# Designing a minibinder against a Paracoccaceae sulfotransferase

Our target was a sulfotransferase family protein from Paracoccaceae, or possibly one domain of it.

Target sequence: MVLVSHDRMFVFIKTGKTASTSVEMYLERWCRPPGARITERTRQHRSRHGIVGARMTGKPSRLGRWLHPWRNHMSATEIRDRLGRDRWGAYAKITSIRNPFDKALSQYLWHTRLPEPRDLHEAAAFRPAFTAHLRAYPGLTDHHTLHVDGAYAPDLTIRYEHLAQDLSDVCARLHLQWEPDRLAVTKRTRDGRLPLDAFYDDEAAAIVRDRYAWIFDRFGYAADPATPLPAPHHDITGAA

We started from this 77-residue minibinder: SVEEIIEEIKKVLREFGLVVEDGEVEETLEEVSLGDIMKVEDPDNLTPEQEKELDKLLDKLEEYKNEHGNLPVKKKN

Here is the predicted structure of the unmutated complex.
């Protein structure tokens, strides 16, 4: 869900399949009254301390958008417009990203409810349907979510592959208490038994390279599914 | 008035069989949403005809928000 902390002056922008739930659960405590529990997740929770967005699945109705304008999937432009430009300028914008090849595969497995292939023979049989899916569903890369007027909006970017380290660095910059035992383990839609390139034919890899070029260029991820980890020299501020 | 529009929305939603309760709005909020004013269970489970009936009322809310920027804050009991 989208999070706002008025006390600590940050916004968390939710992305798909990037372990954002673990980050959300960690950061939520500065977005609500101290000691409060949020048990009803289908509505937004607003207070003087901040905002915890509603966990809404699918496309919200017109009424649902009126009742819960703060929700789990909002673009940075929508967040800016609701937060106001003064707070948007003053608040740190935080998001999470993932290796695009890993993200696209995770989205496909989630969408189809298919089990991950168990061996290289099953992975090879998997590829034609995965490539066809990528051709048919071009649109959900989080590019629109994370760009305002053509510019990358987040100030601090957490990499899925370095989650604990990057979240710790965010906490240090924002003067938030870092307690590694509070970082919740997210459920995965991908097992990770096989190397990532086992699931990619040349066409599927080319599609992902094109759609996610903005991630590969900015965050040091190799444009090759055989090299899943980002280059270690990039940090949470990314390229300017 | 916008208060009358909001009360009519509650009435119409209750006639549809939805559970609708009044919200408690904190005085410190700078922006008030409709979801702060009313709590509605399962708001996405309307028929197309029910959605169409609400459209006139939601259009009036949209006009108010375009003119005033926000919904009014309810007084505390």
């Amino acid at each position: 869900m989208v999070l706002v902390s008025h006390d600590r002056m940050f916004v968390f922008i939710k992305t798909g399949k990037t372990a954002s739930t673990s980050v959300e659960m960690y950061l939520e405590r500065w977005c609500r009254p101290p000691g409060a529990r949020i048990t009803e997740r289908t509505r937004q929770h607003r207070s003087r301390h901040g905002i915890v967005g509603a966990r809404m699945t699918g496309k919200p109705s017109r009424l649902g958008r009126w009742l819960h304008p703060w929700r789990n999937h909002m673009s940075a432009t929508e967040i800016r417009d609701r937060l106001g430009r003064d707070r948007w300028g003053a608040y740190a914008k935080i998001t999470s990203i993932r290796n695009p090849f890993d993200k696209a595969l995770s989205q496909y497995l989630w969408h189809t409810r298919l089990p991950e292939p168990r061996d290289l023979h099953e992975a090879a049989a998997f590829r034609p349907a995965f490539t066809a899916h990528l051709r048919a569903y071009p649109g959900l890369t989080d590019h629109h979510t994370l760009h305002v007027d053509g510019a990358y909006a987040p100030d601090l970017t957490i990499r899925y592959e370095h989650l604990a380290q990057d979240l710790s660095d965010v906490c240090a910059r924002l003067h938030l208490q870092w307690e590694p035992d509070r970082l919740a383990v997210t459920k995965r839609t991908r097992d990770g038994r096989l190397p990532l390139d086992a699931f990619y034919d040349d066409e599927a890899a080319a599609i992902v390279r094109d759609r996610y070029a903005w991630i590969f260029d900015r965050f040091g991820y190799a444009a090759d599914p055989a090299t899943p980890l980002p280059a270690p020299h990039h940090d949470i501020t990314g390229a300017a | 008035s916008v208060e009358e529009i909001i009360e009519e929305i509650k009435k119409v939603l209750r006639e549809f069989g939805l559970v609708v309760e009044d919200g408690e709005v904190e005085e410190t909020l700078e922006e008030v949403s409709l979801g702060d004013i009313m709590k509605v269970e399962d708001p996405d489970n309307l028929t197309p005809e029910q959605e169409k009936e609400l459209d006139k009322l939601l259009d009036k809310l949209e006009e108010y928000k375009n003119e005033h920027g926000n919904l009014p804050v309810k007084k505390k009991n």

The site on the target had a greasy helical patch of Leu63, Trp66 and Leu67, followed by a loop carrying Pro69 and Trp70. It also held a polar stretch from Arg43 to Arg48, along with Arg62, Arg82 and Arg87. Every structure and outcome here was computed, and none was checked by experiment.

## 1. Glu31 to Asp, Met38 to Glu, Leu58 to Val

In our first design, these binder replacements seemed to hurt predicted binding badly. Met38 had rested against the target's Leu67, Leu58 against its Arg62 and Trp66, and the backbone of Glu31 had hydrogen-bonded to its Arg46. The variant could not be placed reliably. Lost greasy contact was a plausible cause, but no replacement could be singled out.

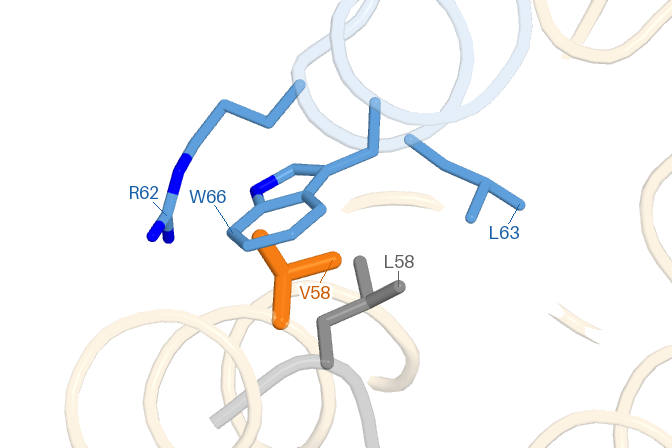
Leu58 to Val beside the target's Arg62, Leu63 and Trp66, with the old side chain gray, the new one orange and target residues blue. Only one of the repeated predictions is pictured each time, with dashes for its possible hydrogen bonds; the description keeps to bonds found in a majority of the models.

## 2. Asp36 to Arg

Asp36 to Arg, in a binder loop, disfavored predicted binding. The aspartate had formed a salt bridge with the target's Arg46. No dependable pose emerged, perhaps because positive charge now faced positive charge.

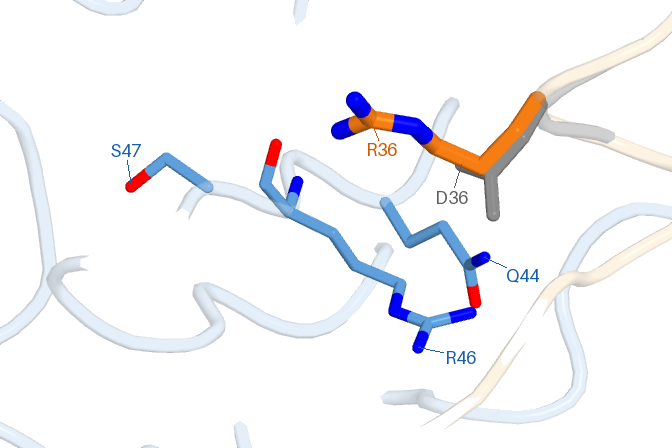
Asp36 to Arg, laid onto the earlier pose, near the target's Gln44, Arg46 and Ser47.

## 3. Ser33 to Gln

Next came Ser33 to Gln, and the resulting binder was predicted to be tighter than the starting one. Like serine, glutamine hydrogen-bonded to the target's Gln44 and touched its Pro69. The longer side chain also reached the target's Arg46, which may explain the gain. We carried Gln33 forward.

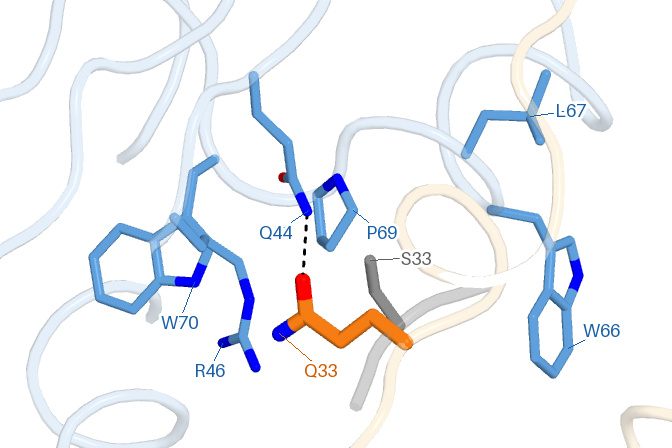
Ser33 to Gln with the target's Gln44, Arg46 and Pro69.

## 4. Leu34 to Ile

Introduced into the best design so far, Leu34 to Ile produced a loss in predicted binding. This loop leucine had lain against the target's Trp66 and Leu67, while isoleucine reached only Trp66. The binder's Gln33, Leu58 and Glu62 also lost contacts. Branching closer to the backbone apparently fitted this patch less well.

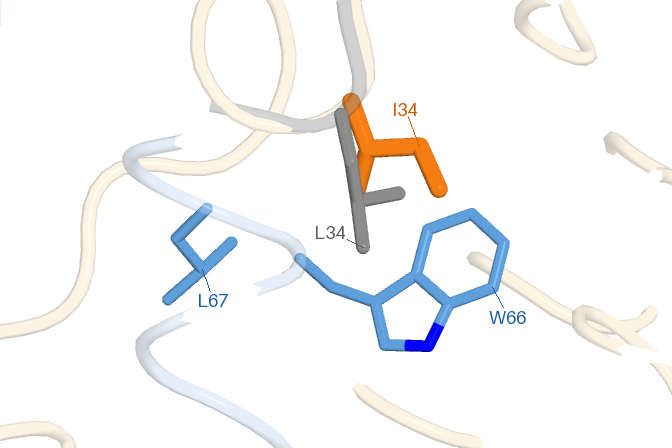
Leu34 to Ile against the target's Trp66 and Leu67.

## 5. Lys39 to Gln

The Lys39 to Gln replacement seemed to hurt in the prediction. Lysine, on a binder strand, had leaned on the target's Arg43 despite their like charges. Glutamine removed the repulsion but made no lasting contact, and the binder's Leu29 left the target's Ser47. The packing may have been worth more than the repulsion cost.

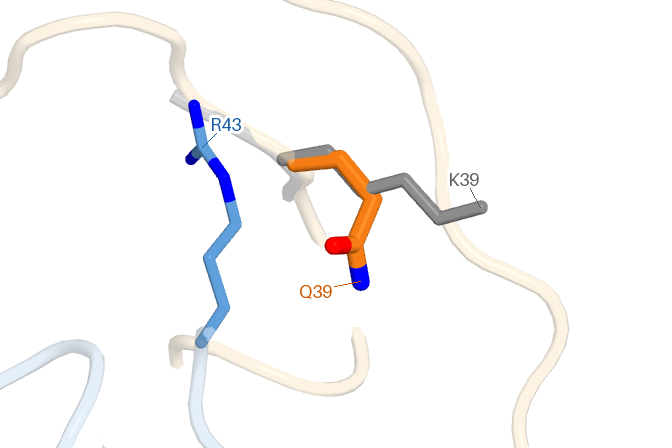
Lys39 to Gln beside the target's Arg43.

## 6. Glu31 to Met, Asp36 to Glu, Leu61 to Phe

Together, these replacements strongly disfavored predicted binding. The binder's Glu31 and Asp36 had engaged the target's Arg46, and its helical Leu61 had touched the target's Trp66. Although position 36 stayed acidic, no convincing pose was found, and the cause remained unresolved.

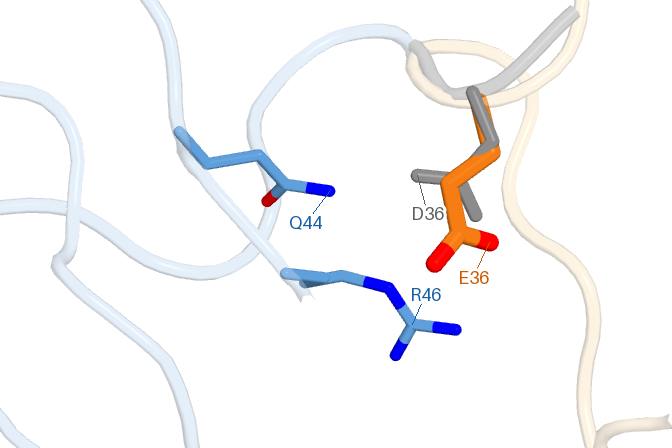
Asp36 to Glu, laid onto the earlier pose, near the target's Gln44 and Arg46.

## 7. Glu26 to Asp, Gly35 to Met, Lys39 to His, Glu62 to Asp

With these replacements, the binder was predicted to be tighter than the best design so far. Met35 gave up glycine's backbone hydrogen bond to the target's Leu67, but spread across its Gln44, Arg46, Pro69 and Trp70. His39 still touched the target's Arg43, without lysine's full positive charge. Asp26 kept the contacts with the target's Ser47 and Arg48, and Asp62 the salt bridge to its Arg62.

Elsewhere, the binder's Glu21 paired with the target's Arg43, while Glu30 lost the target's Arg87 and Gln33 lost its Gln44 and Pro69. We could not divide the credit, and all four replacements went forward.

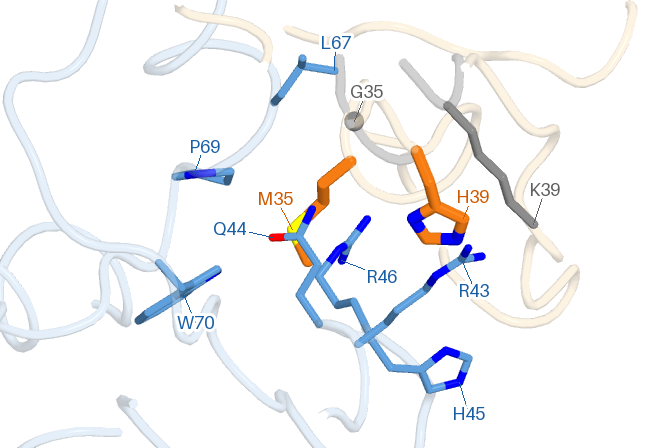
Gly35 to Met and Lys39 to His with the target's Arg43, Gln44, Arg46, Pro69 and Trp70.

## 8. Glu24 to Pro, Glu31 to Arg, Val32 to Ala, Asp36 to Asn

These loop replacements produced a large loss in predicted binding. The binder's Glu24 and Val32 had only grazed the target, whereas Glu31 and Asp36 had held the target's Arg46. The pose became uncertain. Removing acids and adding an arginine near that positive residue was one possible reason.

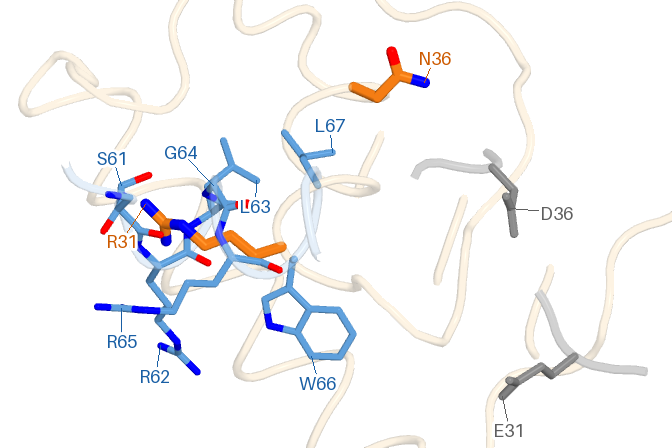
Glu31 to Arg and Asp36 to Asn, laid onto the earlier pose, with target residues Pro60 through Leu67.

## 9. Leu29 to Ser, Met38 to Phe, Pro43 to Leu, Leu71 to Ile

This set seemed to hurt predicted binding. Phe38 preserved the contact with the target's Leu67, but Leu43 lost it and kept only Leu63. Ser29 no longer rested on the target's Ser47, and Ile71 let go of its Trp66. The binder's Asp44 also lost its hydrogen bonds to the target's Ser61. The damage appeared to be spread around the interface.

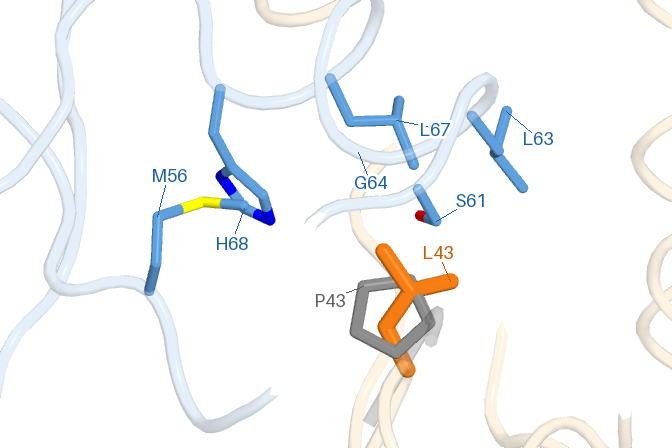
Pro43 to Leu near the target's Ser61, Leu63 and Leu67.

## 10. Gln33 to Asp

Gln33 to Asp, within the binding loop, disfavored predicted binding. Glutamine had lain against the target's Arg46. The shorter aspartate merely brushed that residue and the target's Trp66, forming no salt bridge. A new backbone hydrogen bond from the binder's Pro43 to the target's Ser61 apparently did not compensate.

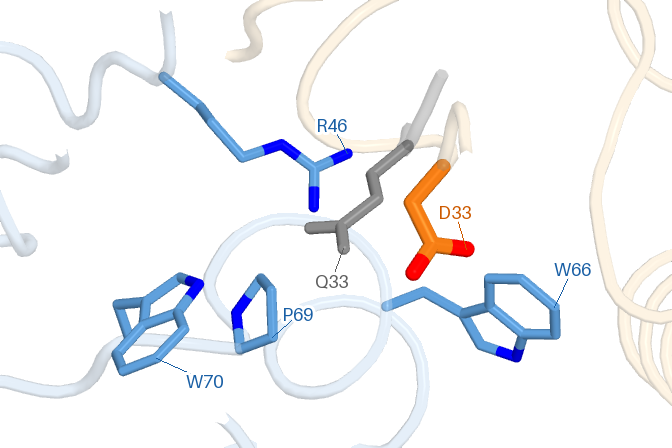
Gln33 to Asp near the target's Arg46, Trp66 and Pro69.

## 11. Gln33 to Asp, Met35 to Gly, Lys74 to Pro

Here the resulting binder was predicted to be tighter than the best design so far. This time Asp33 formed a salt bridge with the target's Arg46, hydrogen-bonded to its Gln44 and touched its Pro69. Gly35 traded methionine's packing for the original backbone bond to the target's Leu67. The binder's Asp36 gained a hydrogen bond to the target's Gln44, although Glu21 and Asp26 lost contacts.

Why did Asp33 behave differently? Met35 had occupied those same target residues, so removing it probably made room. Position 74 had no stable target contact before or after, but an indirect effect remained possible. We kept all three replacements.

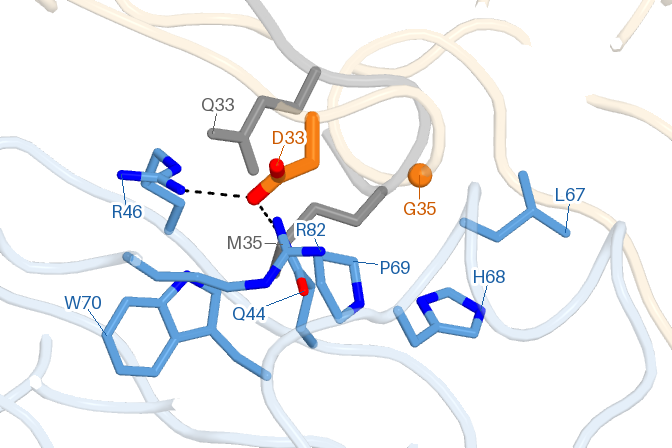
Met35 to Gly and Gln33 to Asp with the target's Gln44, Arg46, Leu67 and Pro69.

## 12. Asp44 to Glu

Introduced into the best design so far, Asp44 to Glu produced essentially no net change in predicted binding. The loop aspartate had touched the target's Pro60 and hydrogen-bonded to its Ser61. Glutamate held neither, and the binder's Pro43 and Leu54 left the target's Leu63. The contacts did not explain why this cost so little. Asp44 stayed.

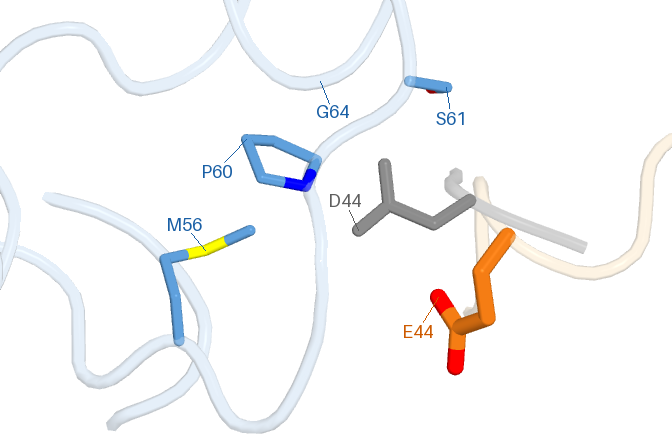
Asp44 to Glu near the target's Pro60 and Ser61.

## 13. Leu29 to Ala, Asp59 to Leu, Leu61 to Ile

These replacements seemed to hurt predicted binding severely. The binder's Leu29 had covered the target's Arg46, Ser47 and Arg48, Asp59 had paired with its Arg62, and Leu61 had touched its Trp66. The variant had no trustworthy pose, possibly because packing and charge pairing were disturbed at once.

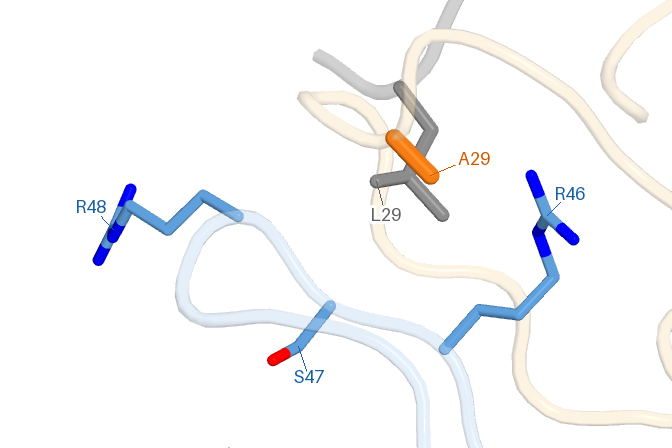
Leu29 to Ala beside the target's Arg46, Ser47 and Arg48.

## 14. Asp33 to Tyr, Leu46 to Gln, Leu61 to Phe, Asp62 to Asn

This combination strongly disfavored predicted binding. Tyr33 lay against the target's Arg46 and Pro69, but lost the salt bridge and the hydrogen bond to its Gln44. Asn62 still touched the target's Trp66, but no longer bonded to it or paired with its Arg62. Phe61 kept leucine's contact with that tryptophan, and binder position 46 stayed marginal. The missing acids were the likeliest explanation.

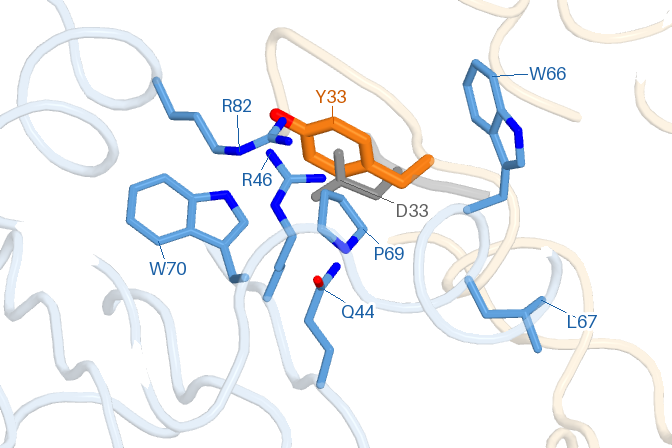
Asp33 to Tyr with the target's Gln44, Arg46 and Pro69.

## 15. Asp26 to His, Leu34 to Val, Asp36 to Ile

This binder was predicted to be far looser than the best design so far. Asp26 had been peripheral, but Leu34 had spanned the target's Trp66 and Leu67, and Asp36 had bonded to its Gln44 and Arg46. No reliable pose remained. Designs 2 and 4 made positions 36 and 34 the main suspects.

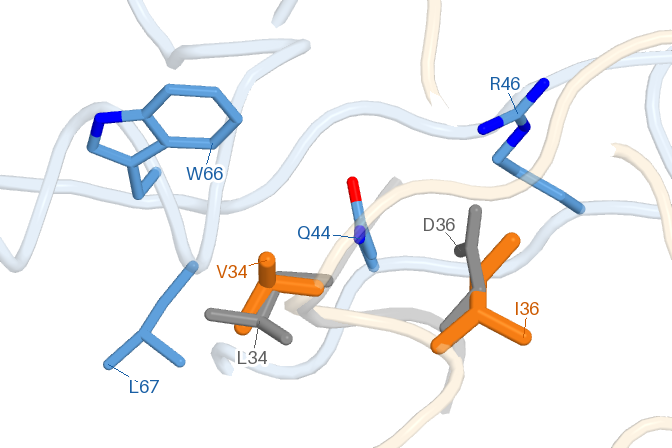
Leu34 to Val and Asp36 to Ile near the target's Gln44, Arg46, Trp66 and Leu67.

## 16. Asp62 to His

On its own, Asp62 to His produced a large loss in predicted binding. This helical aspartate had paired with the target's Arg62 and hydrogen-bonded to its Trp66. With histidine, bulkier and lacking the negative charge, the complex could not be modelled with confidence. That suggested an acid mattered here.

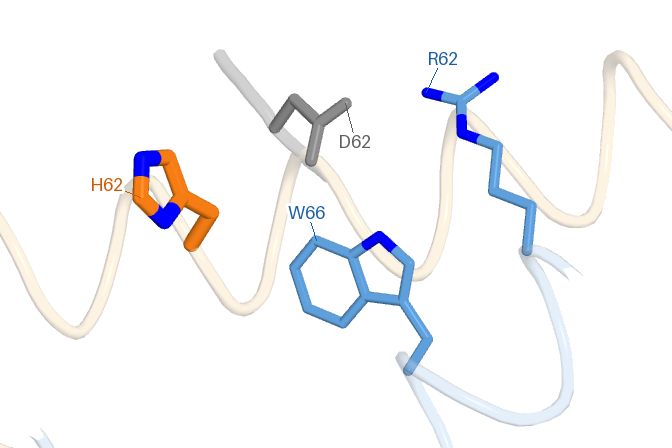
Asp62 to His, laid onto the earlier pose, beside the target's Arg62 and Trp66.

## What this target asked of a binder

The best overall was design 11, with a confidently modelled interface and far better predicted binding than the start. It carried Glu26 to Asp, Ser33 to Asp, Lys39 to His, Glu62 to Asp and Lys74 to Pro.

Final sequence: SVEEIIEEIKKVLREFGLVVEDGEVDETLEEVDLGDIMHVEDPDNLTPEQEKELDKLLDKLDEYKNEHGNLPVPKKN

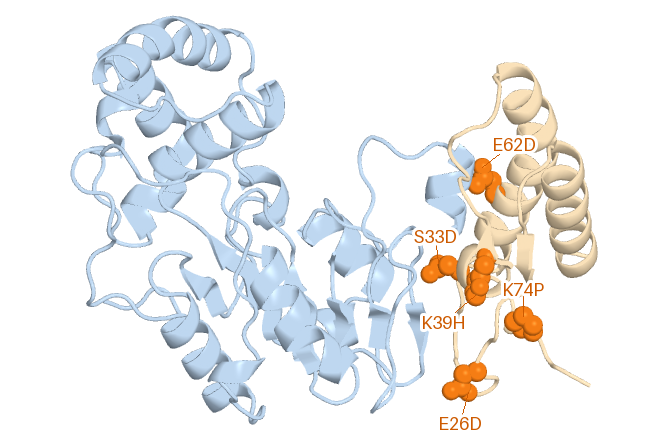
The final complex, with the target pale blue, the binder pale orange and side chains differing from the start as orange spheres.

The predictions favored nonpolar side chains over the target's Leu63, Trp66 and Leu67. The binder's Leu34 had the clearest support, alongside Met38, Val40, Pro43, Leu58 and Leu61. Around them, the predictions favored acids: binder Asp33 and Asp36 facing the target's Arg46, and Asp62, joined by Asp55 and Asp59, facing its Arg62. Asp33 paid off only in the design that also had Gly35 and Pro74. Position 39 did best with lysine or histidine against the target's Arg43, while position 44 tolerated either acid.

The predictions argued against removing the acids at binder positions 36 and 62, placing a β-branched residue at 34, or crowding Asp33 with a bulky side chain at 35.